# Editing an antibody Fv against a DUF3888 domain-containing protein

The target, a DUF3888 domain-containing protein from the Bacillus cereus group: MIRYLPFILESTDNKLFMCERITDIKRLGGNNRQHELTIEVVTFEQAHSPPYNLIRITLTDPPPEEIKVTNVKRKENLSIQQLNKHCRK

The starting Fv, with heavy and light chains each numbered sequentially: VH: EVQLLESGGGLVQPGGSLRLSCAASGFTFSSSWMAWVRQAPGKGLEWVSRIRNGDGRTHYADSVKGRFTISRDNSKNTLYLQMNSLRAEDTAVYYCAGNINNNKPGVFTPSAYIFTHWGQGTLVTVSS VL: DIQMTQSPSSLSASVGDRVTITCRASQSIDIYLAWYQQKPGKAPKLLIYKASTLHTGVPSRFSGSGSGTEFSLTISGLQPDDFATYYCQQYFILPLTFGQGTKVEIK

Predicted starting complex, target first:
């Protein structure tokens, strides 16, 4: 996950985050080394306080070309129940 | 020809305000992430702030957060820095900088933070 | 915050010399490092990005290397135009941070 830290931080506007996971990986074309990844994190405020927002980040990792964030989607204001279900996996 | 031309520097008392401008030409300004970088006399470079294309989100160095505001007017190809509550340690040459080759809204690569072009700088002096 | 430390702070060299400047990051920045040249009274000029990629128009006597936390800039066959101050910059995460600079002077 360290490889993707700059992209997570930029996509979350440098907010604190937890519950990071890679939820999808797809090959690009016929090339085994070029992938599109979907990463999800939950952002929070200081002292793990709300609002809790789910951030879904789509990026391409196509060596030798640069890694690019191509899409960011947000689900804002997770309930505590939604948070617990997401983070328990 | 790519140009970045800063203006608005000068002498100001502590606690005062200044607004810097940076006129851009020769590239697609609206597609570039723009930044301010400053250099105190005889010292090194310090990144101050940046503003993204597209959503216009901003970020600031801790030393200026709450006092400085970066903004842009894409219709005038102009970047701004509003500086309030100025302190002696804000004395520096202020550079407008950006990567003129960064051009897709909603796409992020770290190359957005490589400064391919710089203005000449404008001097801000904060002194009693 | 990622601190960037350059070494040496200054050096004296003659035309034709090979000089090497080092830059160390307080944590891994992968390859996200740039080098700039600055002459007195002038804005910085980009030399190298992605640790080792020469920016367009930069003479081939400049080269960069490194990854992770340790990087170097080498000038092979120093020219009169190369007497300047050199800065490294990390662009891995915000805040963007620069090394303190290395001044290259005529011996």
């Amino acid at each position: 996950m360290i490889r993707y830290l700059p992209f997570i931080l930029e996509s979350t506007d440098n907010k604190l985050f937890m519950c990071e996971r890679i939820t999808d990986i797809k090959r690009l074309g016929g090339n085994n080394r070029q992938h599109e990844l979907t990463i999800e994190v939950v952002t929070f405020e200081q002292a793990h306080s709300p609002p809790y927002n789910l951030i879904r980040i789509t990026l391409t990792d196509p060596p030798p070309e640069e890694i690019k964030v191509t899409n960011v989607k947000r689900k804002e204001n997770l309930s505590i129940q939604q948070l617990n279900k997401h983070c328990r996996k | 020809e790519v140009q970045l031309l800063e203006s608005g520097g000068g002498l100001v008392q502590p606690g005062g305000s200044l607004r810097l401008s940076c006129a851009a030409s020769g590239f697609t300004f609206s597609s570039s992430w723009m930044a301010w970088v400053r250099q105190a006399p005889g010292k090194g470079l310090e990144w101050v702030s940046r503003i993204r294309n597209g959503d216009g989100r901003t970020h600031y160095a801790d030393s200026v957060k709450g006092r400085f505001t970066i903004s842009r007017d894409n219709s005038k190809n102009t970047l701004y820095l509003q500086m309030n509550s100025l302190r002696a340690e804000d004395t520096a040459v202020y550079y407008c900088a950006g990567n003129i080759n960064n051009n897709k809204p909603g796409v992020f690569t770290p190359s957005a933070y490589i400064f391919t072009h710089w203005g000449q700088g404008t001097l801000v002096t904060v002194s009693s | 915050d990622i601190q960037m430390t350059q070494s040496p702070s200054s050096l004296s060299a003659s035309v034709g010399d090979r000089v090497t400047i080092t830059c160390r990051a307080s944590q891994s920045i992968d390859i996200y490092l740039a080098w700039y040249q600055q002459k007195p009274g002038k804005a910085p000029k980009l030399l190298i990005y992605k640790a080792s990629t020469l920016h367009t128009g930069v003479p081939s006597r400049f080269s960069g290397s490194g990854s992770g936390t340790e990087f170097s800039l080498t000038i092979s066959g120093l020219q009169p135009d190369d007497f300047a101050t050199y800065y490294c910059q990390q662009y891995f995460i915000l805040p963007l941070t620069f090394g303190q600079g290395t001044k290259v002077e005529i011996k």

Every structure here is predicted, and every effect comes from comparing computed interfaces rather than from measurement.

## Heavy Phe108→Tyr and Pro110→Leu

What happens when heavy Phe108→Tyr and Pro110→Leu are made together? The candidate outperforms the starting design in silico and becomes the current lead.

Both positions lie in CDR-H3. Heavy Tyr108 keeps the backbone hydrogen bond to target Val69 and, with its added hydroxyl, gains hydrogen bonds to target Ser11 and the Phe7 backbone. Heavy Leu110 covers target Pro6 and Phe7, where proline reaches only Phe7. Either edit could account for the gain.

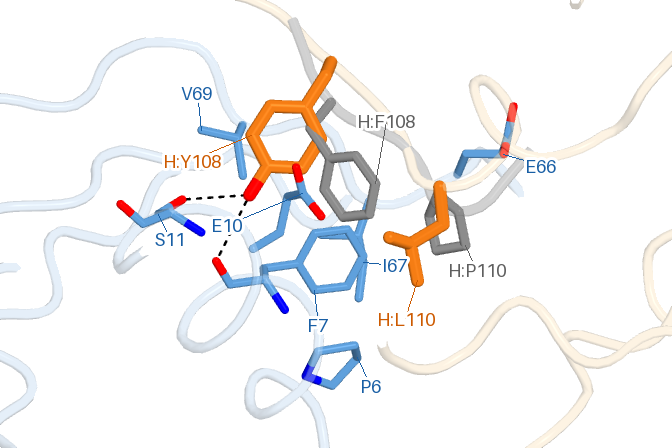
Heavy Phe108→Tyr and Pro110→Leu, with old side chains gray, new ones orange, and target Pro6, Phe7, Glu10, Ser11 and Val69 among the residues in blue. These views use one predicted model apiece and draw its polar contacts as dashes; a bond that most other predictions lack is treated as absent in the text.

## Heavy Leu110→Ile

How does heavy Leu110→Ile compare? It comes out far behind in the prediction, so leucine stays.

Both isomers rest against target Pro6 and Phe7, so the contacts do not explain the drop. Isoleucine branches closer to the backbone, which may suit this loop poorly.

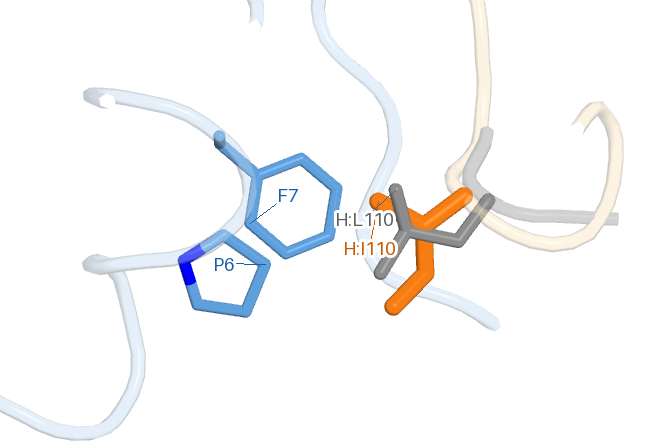
Heavy Leu110→Ile beside target Pro6 and Phe7.

## Heavy Arg50→Leu and Arg52→Lys

What do heavy Arg50→Leu and Arg52→Lys do in CDR-H2? The calculation disfavors the pair, and the current lead stands.

Each arginine forms a salt bridge with target Glu10. Heavy Lys52 preserves one, but heavy Leu50 finds no lasting contact, and heavy Tyr113 loses its hydrogen bond to the same glutamate. Despite new hydrogen bonds elsewhere, removing a positive partner of this acid is a plausible cost.

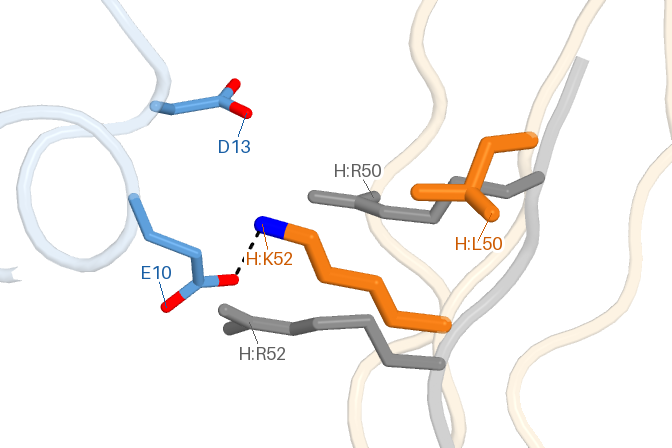
Heavy Arg50→Leu and Arg52→Lys near target Glu10 and Asp13.

## Heavy Leu110→Phe, light Lys50→His and Leu94→His

How does heavy Leu110→Phe fare alongside light Lys50→His and Leu94→His? This candidate underperforms badly in silico and is dropped.

In the current lead, heavy Leu110 sits on target Pro6 and Phe7, while light Lys50 only grazes target Glu66 and light Leu94 skims target Glu10 and Asn14. The edited Fv cannot be placed reliably, so its contacts are unknown. Phenylalanine may be too bulky, but the histidines could also be responsible.

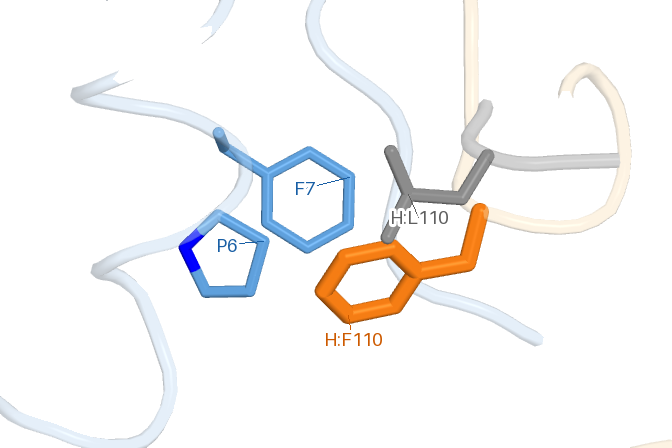
Heavy Leu110→Phe with target Pro6 and Phe7.

## Heavy Arg50→Gln, Arg52→Ser and Tyr108→Lys

What follows from heavy Arg50→Gln, Arg52→Ser and Tyr108→Lys? The trio is strongly disfavored by the calculation, and none is kept.

The edits remove both arginines that pair with target Glu10, along with the ring lying against target Glu10 and Val69. No trustworthy arrangement of the complex emerges, and the individual effects cannot be separated.

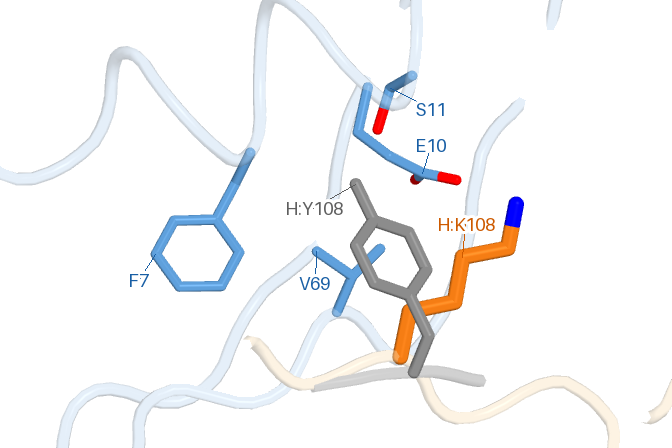
Heavy Tyr108→Lys among target Phe7, Glu10, Ser11 and Val69.

## Light Lys50→Pro

Where does light Lys50→Pro leave the design? It comes out about level in the prediction, and the current lead is unchanged.

This CDR-L2 lysine only brushes target Glu66, and proline makes no consistent contact. There seems to be little here to lose.

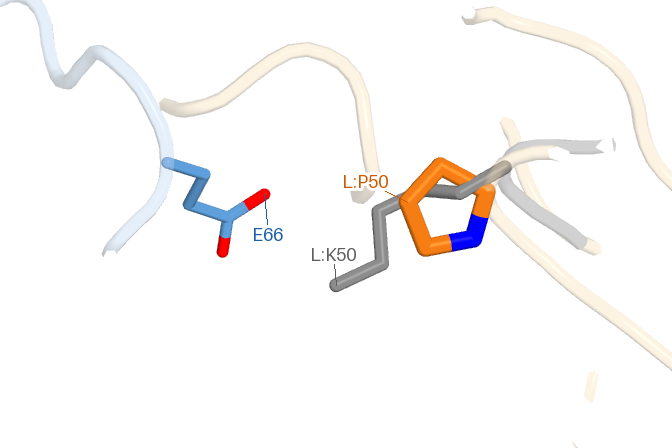
Light Lys50→Pro near target Glu66.

## Heavy Arg52→Met and Val107→Leu

What is the effect of heavy Arg52→Met with Val107→Leu? The candidate falls far behind in the prediction and is set aside.

Methionine cannot replace the arginine's salt bridge to target Glu10, and leucine adds bulk where valine meets target Lys68 and Thr70. Either could matter, but the modelled complex is too uncertain to show new contacts.

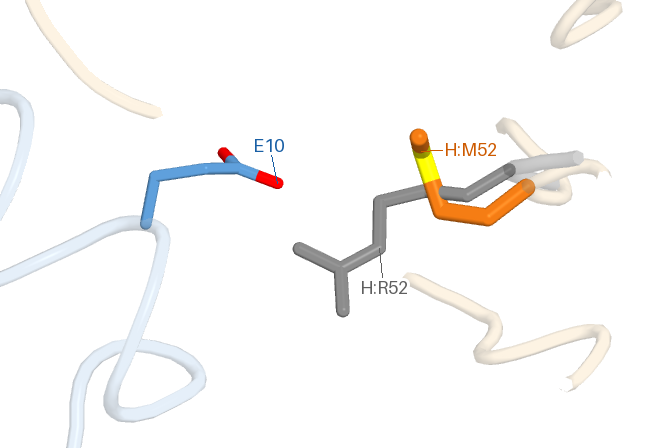
Heavy Arg52→Met near target Glu10, with the variant superimposed on the earlier design's pose.

## Heavy Arg52→Lys

What does heavy Arg52→Lys do alone? The calculation favors it, making this the current lead.

Lysine keeps the salt bridge to target Glu10 and lies against that residue, while the arginine's close approach to positively charged target Arg74 disappears. Keeping the attraction with less repulsion probably explains the gain. It also points to heavy Arg50→Leu as the liability when those two edits are paired.

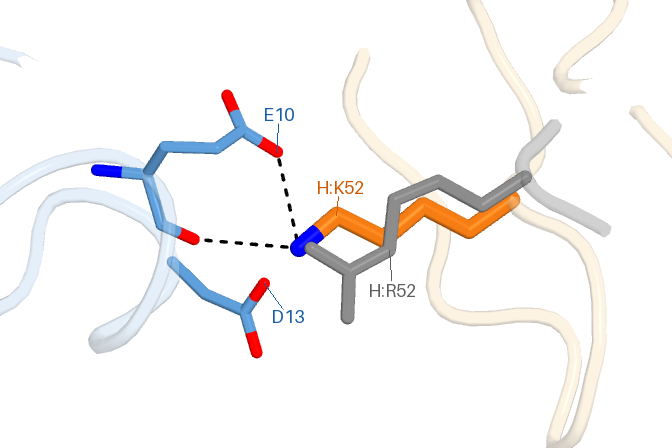
Heavy Arg52→Lys beside target Glu10 and Asp13.

## Heavy Tyr108→Lys and Tyr113→Met

How do heavy Tyr108→Lys and Tyr113→Met perform together? They underperform by a wide margin in silico, so both tyrosines remain.

Both rings press against target Glu10. Heavy Tyr113 also hydrogen-bonds to it, and heavy Tyr108 to target Ser11. The candidate has no dependable placement to inspect. Both candidates carrying heavy Lys108 fare very poorly, which suggests the ring matters, though neither isolates that edit.

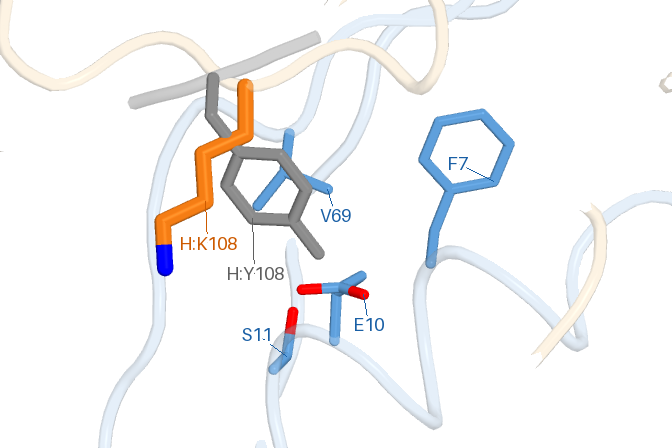
Heavy Tyr108→Lys with target Phe7, Glu10, Ser11 and Val69.

## Heavy Tyr113→Leu

What comes of heavy Tyr113→Leu? The calculation finds little difference, and the edit is not adopted here.

Leucine gives up the hydrogen bond to target Glu10 and scarcely reaches it. Nearby, light Tyr32 takes over from heavy Tyr108 in packing against target Phe7. The lost bond appears dispensable, perhaps because the glutamate still has its charged partners.

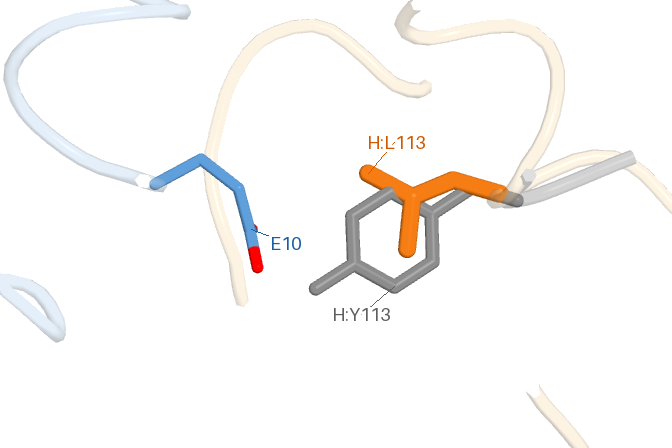
Heavy Tyr113→Leu near target Glu10.

## Heavy Lys52→Tyr

How does the design respond to heavy Lys52→Tyr? It comes out behind in the prediction, and lysine is retained.

Tyrosine still lies against target Glu10, but a neutral hydrogen bond replaces the salt bridge. Heavy Trp33 loses contact with that glutamate, and heavy Val107 with target Lys68. A new salt bridge from light Asp30 to target Arg3 evidently does not compensate. Positive charge seems valuable at heavy position 52.

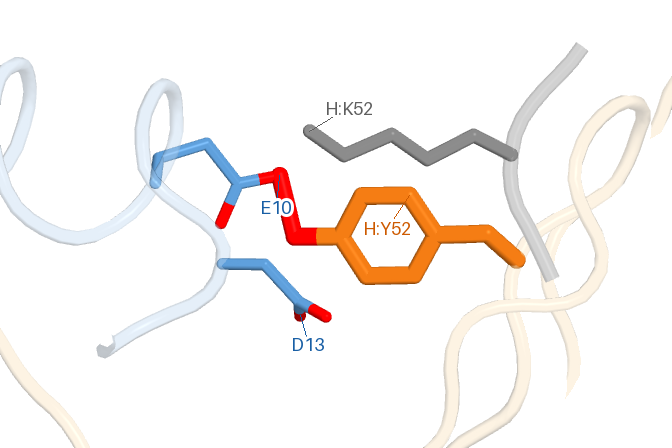
Heavy Lys52→Tyr beside target Glu10 and Asp13.

## Heavy Gly106→Val

What does heavy Gly106→Val do in CDR-H3? It underperforms in silico and is not carried forward.

Glycine lightly skirts the target strand from Val69 to Val72. Valine instead leans on target Lys68, while heavy Val107 trades that residue for target Val69, gaining a backbone hydrogen bond. These contacts do not explain the loss, though the loop may need glycine's flexibility.

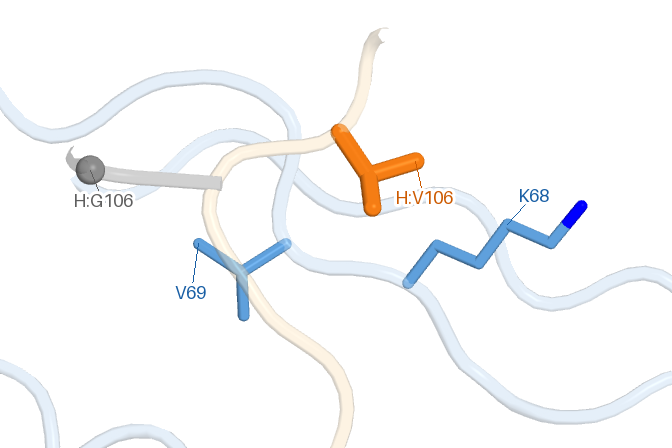
Heavy Gly106→Val near target Lys68 and Val69, with the old binder superimposed on the new pose.

## Heavy Tyr113→Leu, light Lys50→Arg and Leu94→Ser

What happens when heavy Tyr113→Leu joins light Lys50→Arg and Leu94→Ser? The candidate comes out ahead in the prediction, and all three edits enter the current lead.

Light Arg50 lies against target Glu66 and forms a salt bridge, where lysine hardly makes contact. Light Ser94 keeps the backbone hydrogen bond to target Asn14, and heavy Leu113 again sheds the tyrosine's bond to target Glu10. Since the heavy edit is neutral alone, the new salt bridge is a plausible contributor, but neither light edit is isolated.

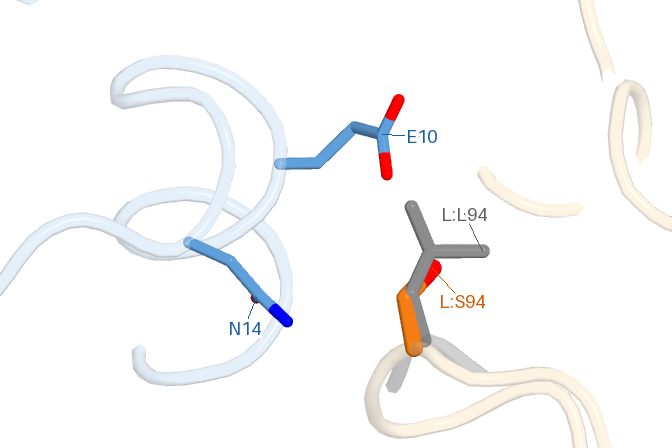
Light Leu94→Ser with target Glu10 and Asn14.

## Heavy Thr109→Ser and light Arg50→Lys

Where do heavy Thr109→Ser and light Arg50→Lys take the design? The pair is disfavored by the calculation, and the current lead holds.

Heavy Thr109 nestles against target Glu66 and Lys68. Serine, lacking its methyl group, exchanges that packing for a hydrogen bond to the glutamate. Light Lys50 keeps the salt bridge to target Glu66 this time, so the cost may lie in lost packing, in lysine's different geometry, or in both.

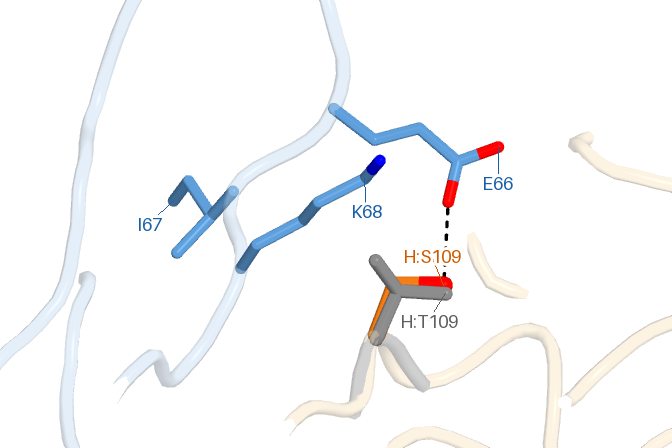
Heavy Thr109→Ser beside target Glu66, Ile67 and Lys68.

## Light Phe92→Glu

How does light Phe92→Glu fare in CDR-L3? It underperforms severely in silico, and phenylalanine stays.

The ring rests on target Pro6, a nonpolar spot on a helix. With glutamate, the prediction settles on no reliable complex. Replacing a hydrophobic contact with a charge that prefers water is the likely cause.

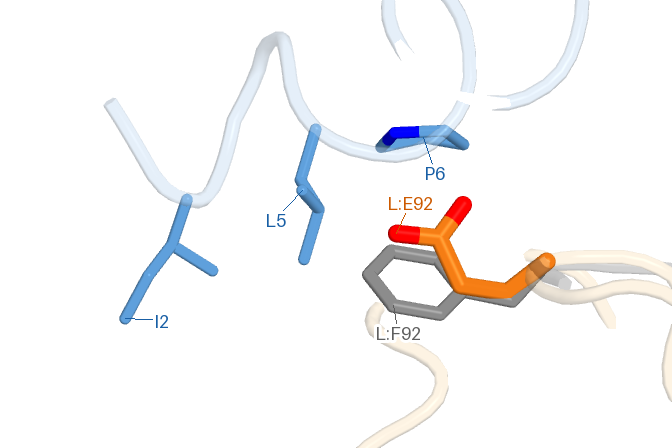
Light Phe92→Glu near target Ile2, Leu5 and Pro6, with the variant superimposed on the earlier design's pose.

## Heavy Lys52, Tyr108, Leu110 and Leu113 with light Arg50 and Ser94

The best design overall carries heavy Arg52→Lys, Phe108→Tyr, Pro110→Leu and Tyr113→Leu, plus light Lys50→Arg and Leu94→Ser. It comes out far ahead of the start in the prediction, with a confidently modelled interface.

Its sequence: VH: EVQLLESGGGLVQPGGSLRLSCAASGFTFSSSWMAWVRQAPGKGLEWVSRIKNGDGRTHYADSVKGRFTISRDNSKNTLYLQMNSLRAEDTAVYYCAGNINNNKPGVYTLSALIFTHWGQGTLVTVSS VL: DIQMTQSPSSLSASVGDRVTITCRASQSIDIYLAWYQQKPGKAPKLLIYRASTLHTGVPSRFSGSGSGTEFSLTISGLQPDDFATYYCQQYFISPLTFGQGTKVEIK

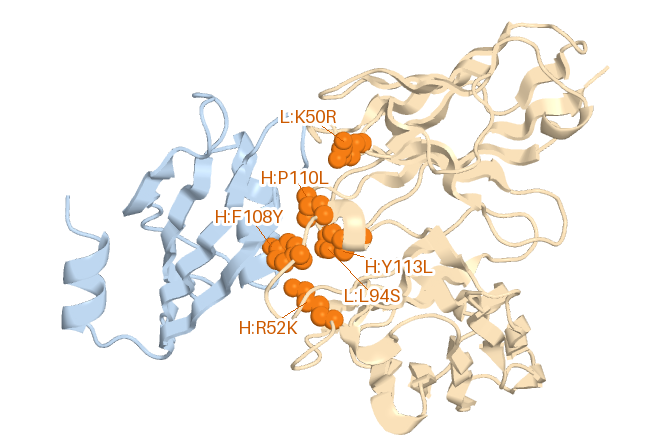
The whole final complex, with the target pale blue, the binder pale orange, and side chains that differ from the start as orange spheres.

## What this target wants from a binder

The predictions favor positive charge around target Glu10, supplied by heavy Arg50 and Lys52, with heavy Trp33 packed alongside. At heavy position 52, lysine is preferred to both arginine and tyrosine, and in the final complex it also pairs with target Asp13. Another acid, target Glu66, meets light Arg50 and heavy Thr109, a combination favored over lysine and serine.

In CDR-H3, the favored design has heavy Tyr108 spanning target Ser11 on the helix and Val69 on the strand, leucine at heavy 110 over target Pro6 and Phe7, and glycine at heavy 106. Light Phe92 adds nonpolar cover for target Pro6. Heavy position 113 is more forgiving, accepting tyrosine or leucine.

The clearest things to avoid are isoleucine at heavy 110 and glutamate at light 92, followed by valine at heavy 106. Every candidate that removes the charge at heavy 50 or 52, or the ring at heavy 108, is also disfavored by the calculation, although most of that evidence comes from combined edits.